A tryptophan sits on a helix of the CRISPR-associated endoribonuclease Cas2 from Ferroacidibacillus organovorans, offering its broad aromatic ring to a binder. Here that binder is a nanobody, and each variant is made from the best design so far, the current lead, and compared with it. All structures and outcomes are computed rather than measured, so better and worse describe how a model rates the predicted interface.

The target sequence is: MAIGRSFYLICYDIRDQKRWRKCHKLLKSYGAPLQYSIFQCHLSKTTMSKLRWELSVIFAEEDSLLIAPIHDADVNRIVQWNVKNIIEKKEDRFKLF

The starting nanobody is: EVQLLESGGGLVQPGGSLRLSCAASGRTSSIHYMAWFRQAPGKERELVSEIFRPGMISYADSVKGRFTISRDNSKNTLYLQMNSLKPEDTAVYYCNAKTLEDDDPNDYWGQGTLVTVSS

The predicted pose of the binder on its target:
Amino acid sequence: MAIGRSFYLICYDIRDQKRWRKCHKLLKSYGAPLQYSIFQCHLSKTTMSKLRWELSVIFAEEDSLLIAPIHDADVNRIVQWNVKNIIEKKEDRFKLF
Amino acid sequence: EVQLLESGGGLVQPGGSLRLSCAASGRTSSIHYMAWFRQAPGKERELVSEIFRPGMISYADSVKGRFTISRDNSKNTLYLQMNSLKPEDTAVYYCNAKTLEDDDPNDYWGQGTLVTVSS
Repeated sequence: MAIGRSFYLICYDIRDQKRWRKCHKLLKSYGAPLQYSIFQCHLSKTTMSKLRWELSVIFAEEDSLLIAPIHDADVNRIVQWNVKNIIEKKEDRFKLF
Repeated sequence: EVQLLESGGGLVQPGGSLRLSCAASGRTSSIHYMAWFRQAPGKERELVSEIFRPGMISYADSVKGRFTISRDNSKNTLYLQMNSLKPEDTAVYYCNAKTLEDDDPNDYWGQGTLVTVSS
């Protein structure tokens, strides 16, 4: 597949404020924040590999990272409360009139 | 510059185990990334497992749960513990390293070690 993108949740726990801000800034270029240290991204495998490299440059051994791929079938099953940048799989709005 | 030397390959029966080693030498302090790749006859080289300096690890789906990557920074050595081996794991296994200063990676590669899984 030349264009296969998956939804990801990216959760981080960074013990240094300077590294935290670098991570946050980086992730804003790939996706949208959901919570203080949680981002959603919709990325190809190749782009995720690039992001993993860039994150590895920021992180220290004491930090933690979760990257959770979300199957397309499960995206609209996510329970979301008071989320500004909701995770959703958008429907085609140009169907029969 | 970095030099990589793999060892630990061999012939093993299905269900068996092997431990691969990759000794790094040269400018090892600049290494940010190490990985195991493999290439079966007639196939393209594929990523098996990788580890970044902070400790981030990933595995190919085909080996997850069976293979474990690890490193010993005091010996500059990368390991791959391979359990529950299958004939499909037969390949030449290559060690790969990348340094932080590579903008477009000049990968460092070992010469490979052969793993054969057959009854």

Residues are numbered sequentially along each chain, not by an antibody scheme. The target's tryptophan is Trp53, and it shares its helix with Arg52, Leu55, Ser56 and Val57. Phe59, Ala60 and Glu61 follow in a loop, and Leu65 lies on a strand. Mutations always refer to the nanobody.

What does Lys98Arg/Pro105Val do to the starting design? Both positions are in CDR3, where Lys98 lies against the target's Trp53 and Pro105 has no steady contact. The variant ranks far worse, and the model cannot place it confidently on the target. Arginine keeps the charge but has a broader tip, while losing proline may loosen the loop. Either could be responsible.

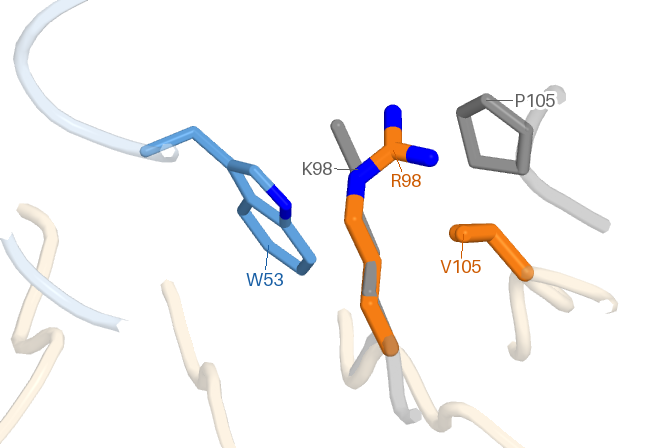
Lys98Arg/Pro105Val is laid onto the earlier design's pose near target Trp53, with old side chains gray, new ones orange and target residues blue. In every panel, a dashed line is a polar contact in that particular model; the discussion ignores those that don't recur across predictions.

How does His32Leu fare? In CDR1, His32 touches the target's Trp53 and Ser56, and hydrogen-bonds to the serine, including its backbone. With leucine the design ranks far worse and has no reliable pose. Histidine offers a compact, flat ring with polar atoms, and a branched hydrocarbon probably cannot stand in for that combination.

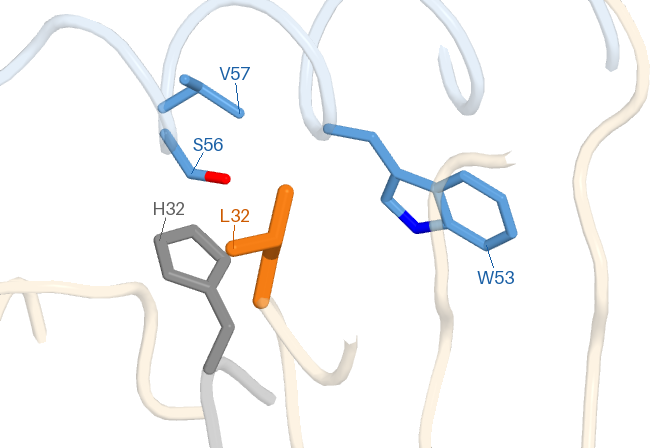
His32Leu is shown with target Trp53, Ser56 and Val57.

What follows from Phe52Trp? The nanobody's Phe52, in CDR2, rests on the target's Trp53 and Ser56. A far worse ranking follows, with no dependable placement. The larger ring may not fit among its present neighbours, though there are no trustworthy contacts to confirm this.

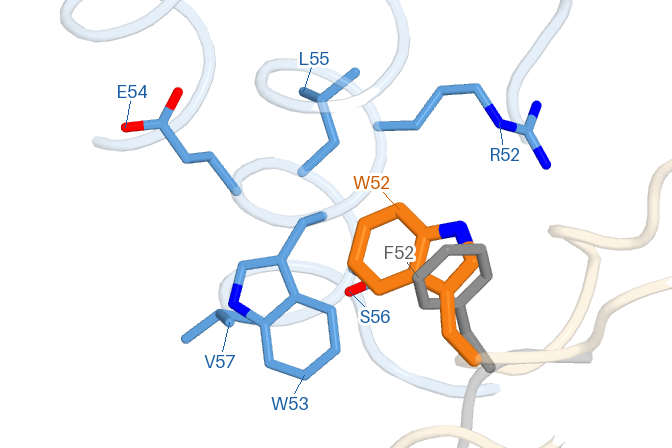
Phe52Trp is laid onto the earlier design's pose beside target residues Arg52 through Val57.

What about Pro54Arg, further along CDR2? Pro54 meets the target's Ser56, Phe59 and Ala60, where the helix gives way to the loop. This too ranks far worse, and its position on the target is uncertain. A long, charged side chain plausibly suits this largely nonpolar patch poorly.

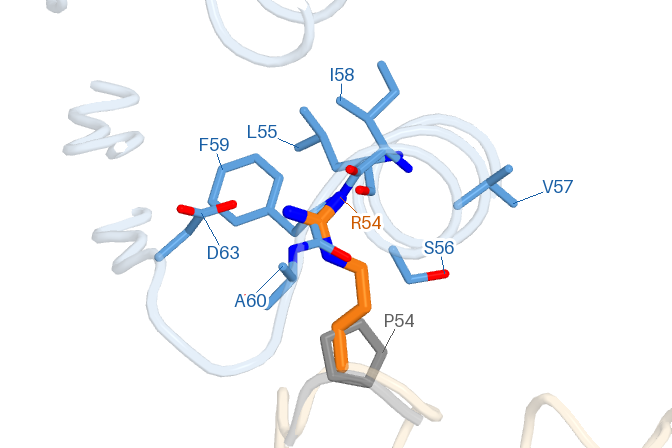
Pro54Arg is laid onto the earlier design's pose near target Ser56, Phe59, Ala60 and their neighbours.

How does the design respond to Ser58Phe? Ser58, also in CDR2, only grazes the target's Arg52. The variant ranks better and becomes the current lead. Phe58 now lies against that arginine, as does the nanobody's Phe52, although His32 loses its hydrogen bond to the backbone of target Ser56. Aromatic faces pair well with arginine's flat, charged tip and its hydrocarbon stem, which probably explains the gain.

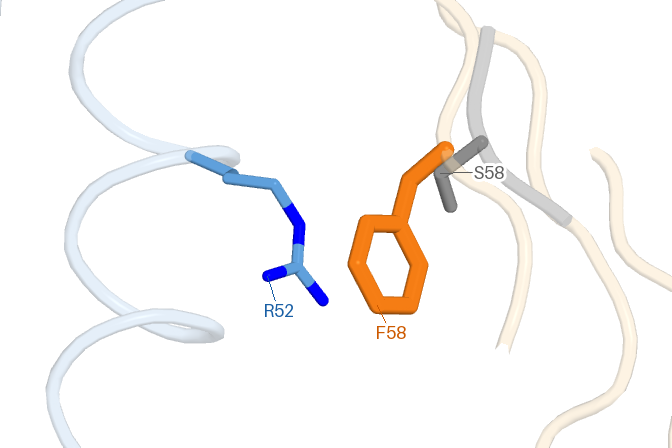
Ser58Phe is shown with target Arg52.

With Phe58 in place, what does Phe52Trp do? The nanobody's Phe52 now touches the target's Arg52, Trp53 and Ser56. Tryptophan again ranks far worse and leaves the pose unresolved. Whatever hinders the larger ring, Phe58 alone does not relieve it.

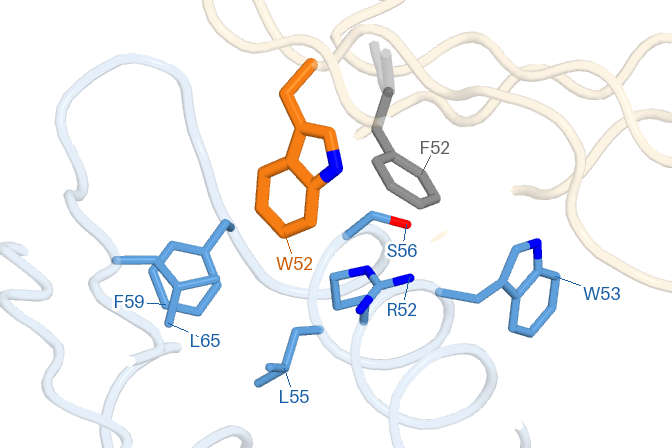
Phe52Trp is shown with target Arg52, Trp53, Leu55, Ser56, Phe59 and Leu65.

And how does His32Leu behave in this setting? His32 still touches the target's Trp53 and Ser56 and hydrogen-bonds to the serine, though no longer to its backbone. The ranking is once more far worse, without a credible pose. The lost backbone bond therefore seems not to have been the whole of histidine's value.

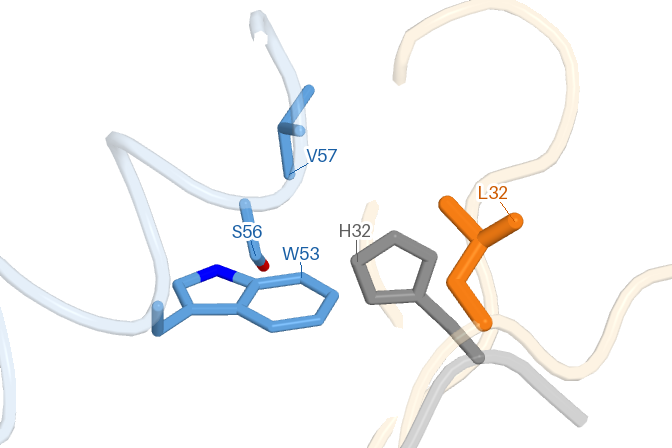
His32Leu is shown in the Phe58 design with target Trp53, Ser56 and Val57.

What comes of His32Asn/Asp103Gly? It changes the same histidine beside target Trp53 and Ser56, along with a CDR3 aspartate that has no lasting contact. The pair ranks far worse, and the model finds no convincing placement. Asparagine can hydrogen-bond but lacks a ring, and glycine may make CDR3 more flexible. The two effects cannot be separated here.

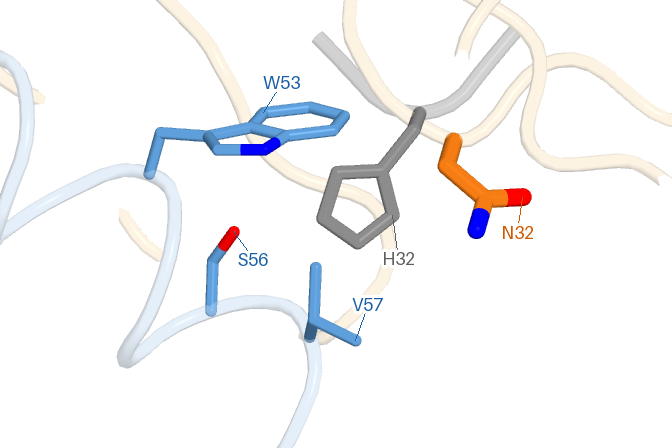
His32Asn is shown with target Trp53, Ser56 and Val57.

Where does Glu50Tyr/Leu100Phe land? Glu50 in CDR2 forms a salt bridge with the target's Arg52, and Leu100 in CDR3 touches the target's Val57. The variant ranks far worse, with no trustworthy pose. Removing the charge pair is a plausible cause, but crowding by either new ring could also contribute.

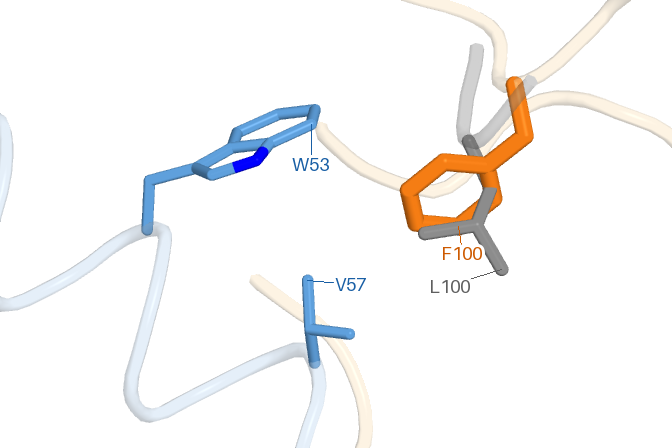
Leu100Phe is laid onto the earlier design's pose near target Trp53 and Val57.

What happens with Pro54Phe? The proline still sits against the target's Ser56, Phe59 and Ala60. The variant ranks about the same, so the current lead stays. Phe54 shifts to target Ala60 and Glu61, and the nanobody's Pro105 reaches target Trp53, while its Met56 leaves target Leu55 and Ser56. Gains and losses appear to cancel.

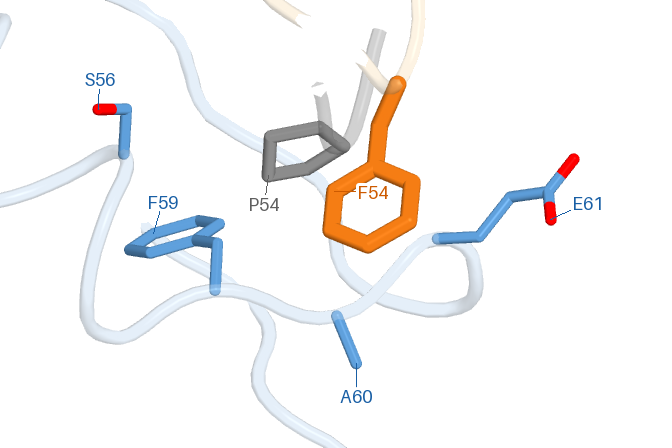
Pro54Phe is shown with target Ser56, Phe59, Ala60 and Glu61.

How does Lys98Phe/Asp103Ile compare with the current lead? Lys98 lies along the target's Trp53, and Asp103 has no regular partner on the target. The result ranks far worse and cannot be positioned with confidence. A flexible lysine may fit against the tryptophan in a way a rigid ring cannot, but replacing two charged residues with greasy ones could also upset CDR3.

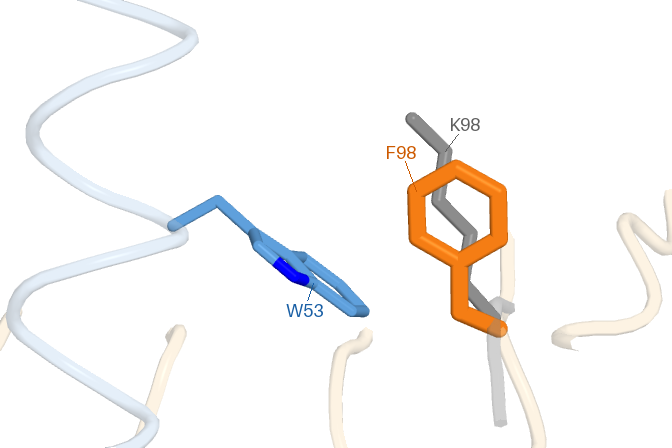
Lys98Phe is laid onto the earlier design's pose near target Trp53.

What is the effect of Pro54Val/Asp107Glu? Pro54 contacts the target's Ser56, Phe59 and Ala60, while Asp107 in CDR3 makes no steady contact. The ranking is essentially unchanged, and the current lead is kept. Val54 only brushes target Ser56, Phe59 and Glu61, and Glu107 remains unengaged. The nanobody's His32 also loses its packing against target Ser56, and its Met56 leaves target Leu55. These particular contacts seem to count for little.

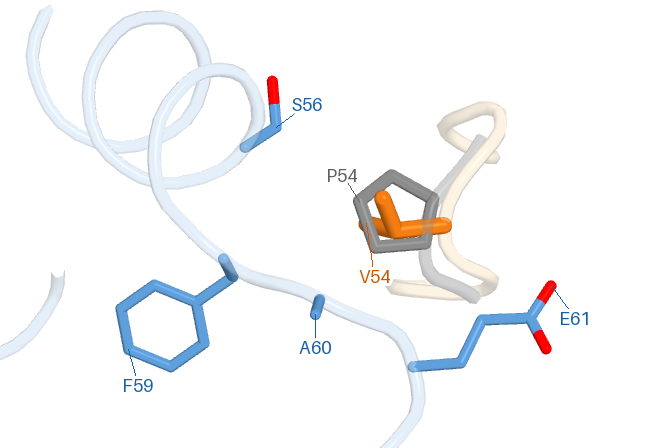
Pro54Val is shown with target Ser56, Phe59, Ala60 and Glu61.

What does Tyr33Phe/Phe52Val bring? Tyr33 in CDR1 leans on the target's Trp53, and Phe52 spans the target's Arg52, Trp53 and Ser56. This variant ranks far worse. Phe33 keeps the tryptophan contact, but Val52 just skims target Ser56. His32 regains its backbone hydrogen bond to that serine, while the nanobody loses packing at target Leu55, Ser56 and Phe59. The missing ring at position 52 is the likelier cause, though the tyrosine's hydroxyl may matter too.

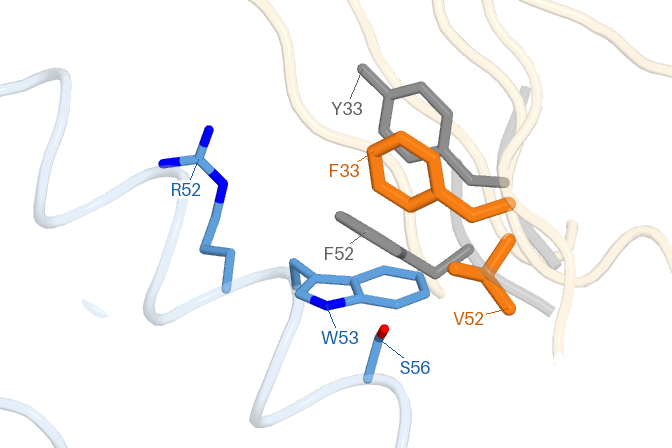
Tyr33Phe/Phe52Val is shown with target Arg52, Trp53 and Ser56.

How does Phe58Arg turn out? Phe58 lies against the target's Arg52. Arginine ranks far worse and yields no firm pose. It removes the aromatic face and puts a positive charge near another, so repulsion is a reasonable explanation.

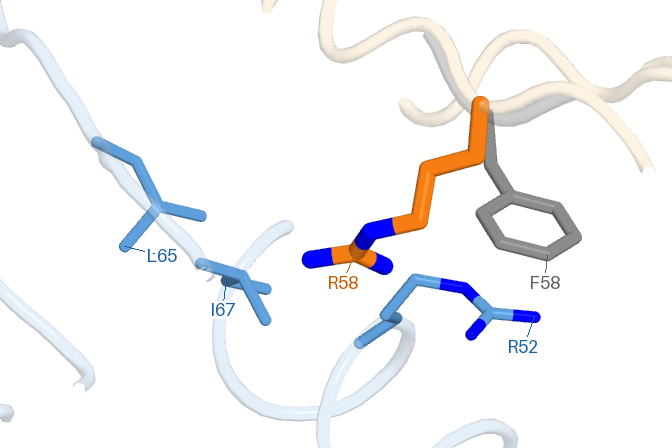
Phe58Arg is laid onto the earlier design's pose near target Arg52, Leu65 and Ile67.

What does Phe52Thr do on its own? Again the ring being replaced touches the target's Arg52, Trp53 and Ser56. The design ranks worse. Thr52 reaches only the serine, and Pro54 loses target Phe59. His32 trades its packing on target Ser56 for a bond to that residue's backbone and a contact with target Val57. A small side chain at position 52 apparently covers too little of the helix.

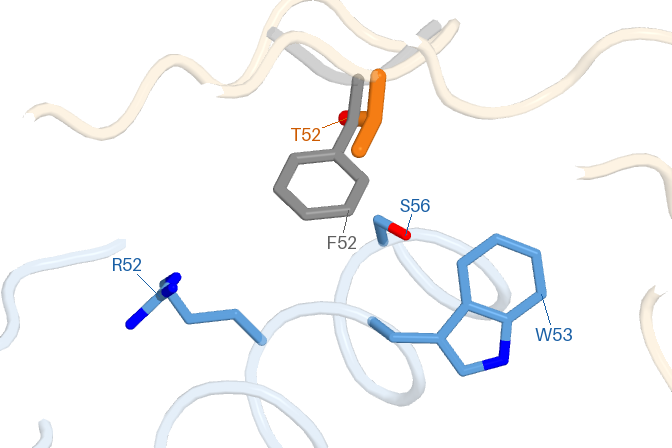
Phe52Thr is shown with target Arg52, Trp53 and Ser56.

Where does His32Phe/Pro54Tyr rank? His32 touches target Trp53 and hydrogen-bonds to target Ser56, and Pro54 meets target Ser56, Phe59 and Ala60. It ranks far worse. Phe32 retains only the tryptophan, Tyr54 moves to target Ala60 and Glu61, and the nanobody's Met56 leaves target Leu55 and Ser56. Pro54Phe made a similar shift without penalty, so suspicion falls on the loss of histidine, although this variant does not isolate it.

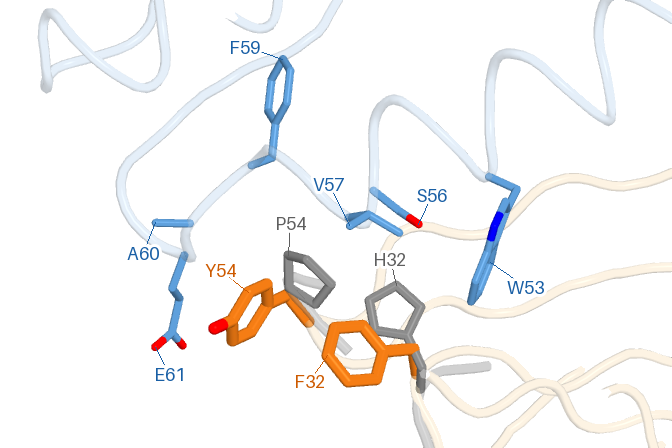
His32Phe/Pro54Tyr is shown with target Trp53, Ser56, Val57, Phe59, Ala60 and Glu61.

What happens with Phe52Trp/Pro54Ile? Phe52 covers the target's Arg52, Trp53 and Ser56, and nearby Pro54 covers the target's Ser56, Phe59 and Ala60. The pair ranks better and becomes the current lead. Trp52 leaves the target's tryptophan and stretches across target Arg52, Leu55, Ser56, Phe59 and Leu65, while Ile54 keeps target Phe59 and Ala60. Glu50 adds packing to its salt bridge, and the nanobody's Met56 leaves target Leu55. His32 gives up target Ser56, hydrogen bond included, and gains target Val57.

Phe52Trp alone ranked far worse, so its effect depends on position 54. Replacing the rigid proline may let CDR2 adjust and seat the larger ring on the nonpolar patch. Pro54Ile is never tried alone, so its separate contribution is unknown.

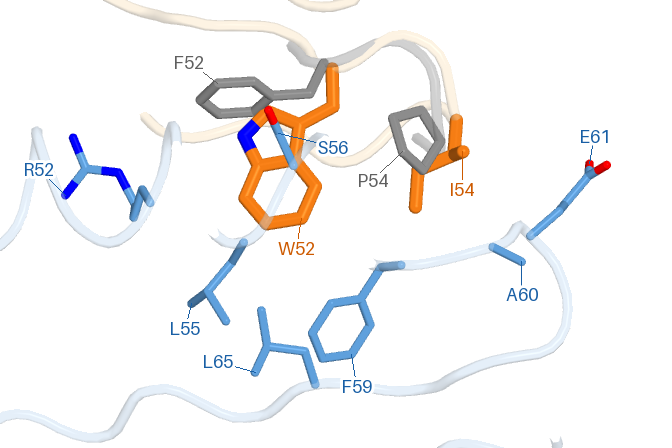
Phe52Trp/Pro54Ile is shown with target Arg52, Leu55, Ser56, Phe59, Ala60, Glu61 and Leu65.

How does Tyr33Asp/Leu100Met fare against this new lead? Tyr33 rests on the target's Trp53, and Leu100 on the target's Val57. The variant ranks far worse. Asp33 still touches the tryptophan and hydrogen-bonds to target Ser56, and Met100 keeps the valine. The nanobody's Ala35 and Glu50 reach target Trp53 and its Ile54 reaches target Glu61, while His32 loses the tryptophan. The added contacts do not account for the drop. Putting a carboxylate where an aromatic ring met the tryptophan may be costly, but the methionine cannot be ruled out.

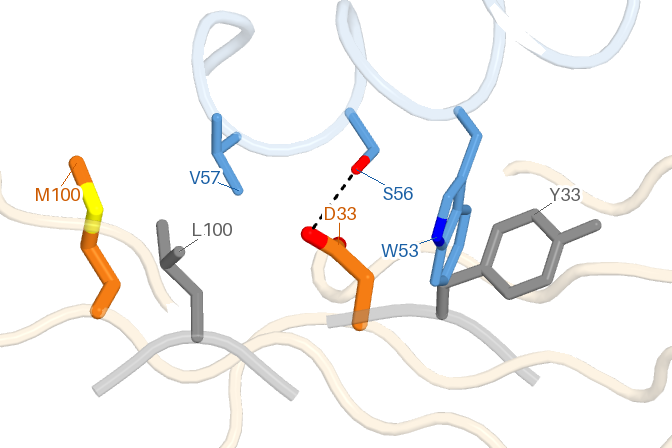
Tyr33Asp/Leu100Met is shown with target Trp53, Ser56 and Val57.

The best design overall carries Phe52Trp/Pro54Ile/Ser58Phe. It ranks far better than the start, and its predicted interface is confident.

Its sequence is: EVQLLESGGGLVQPGGSLRLSCAASGRTSSIHYMAWFRQAPGKERELVSEIWRIGMIFYADSVKGRFTISRDNSKNTLYLQMNSLKPEDTAVYYCNAKTLEDDDPNDYWGQGTLVTVSS

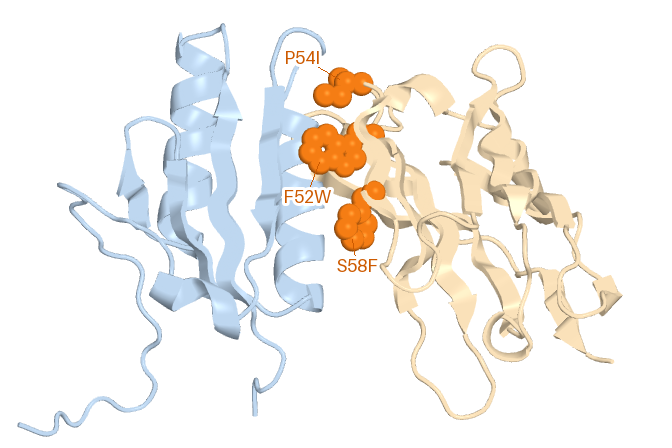
The final complex is shown with the target pale blue, the nanobody pale orange and the side chains that differ from the start as orange spheres.

The predictions favor a binder that surrounds the target's Arg52 and Trp53 and extends onto the nonpolar patch beside them. For the arginine, they favor an aromatic ring at nanobody position 58, alongside the salt bridge from Glu50. For the patch formed by target Leu55, Phe59 and Leu65, they favor tryptophan at nanobody position 52, but only with its partner isoleucine at 54 in place of proline.

Around target Trp53 and Val57, the favored design keeps the nanobody's His32, Tyr33, Lys98 and Leu100. Histidine is preferred even though its hydrogen bond proves dispensable, and the evidence for the other three is weaker because they were changed only in pairs. The predictions argue against arginine at nanobody positions 54 and 58, small side chains at 52, and leucine at 32.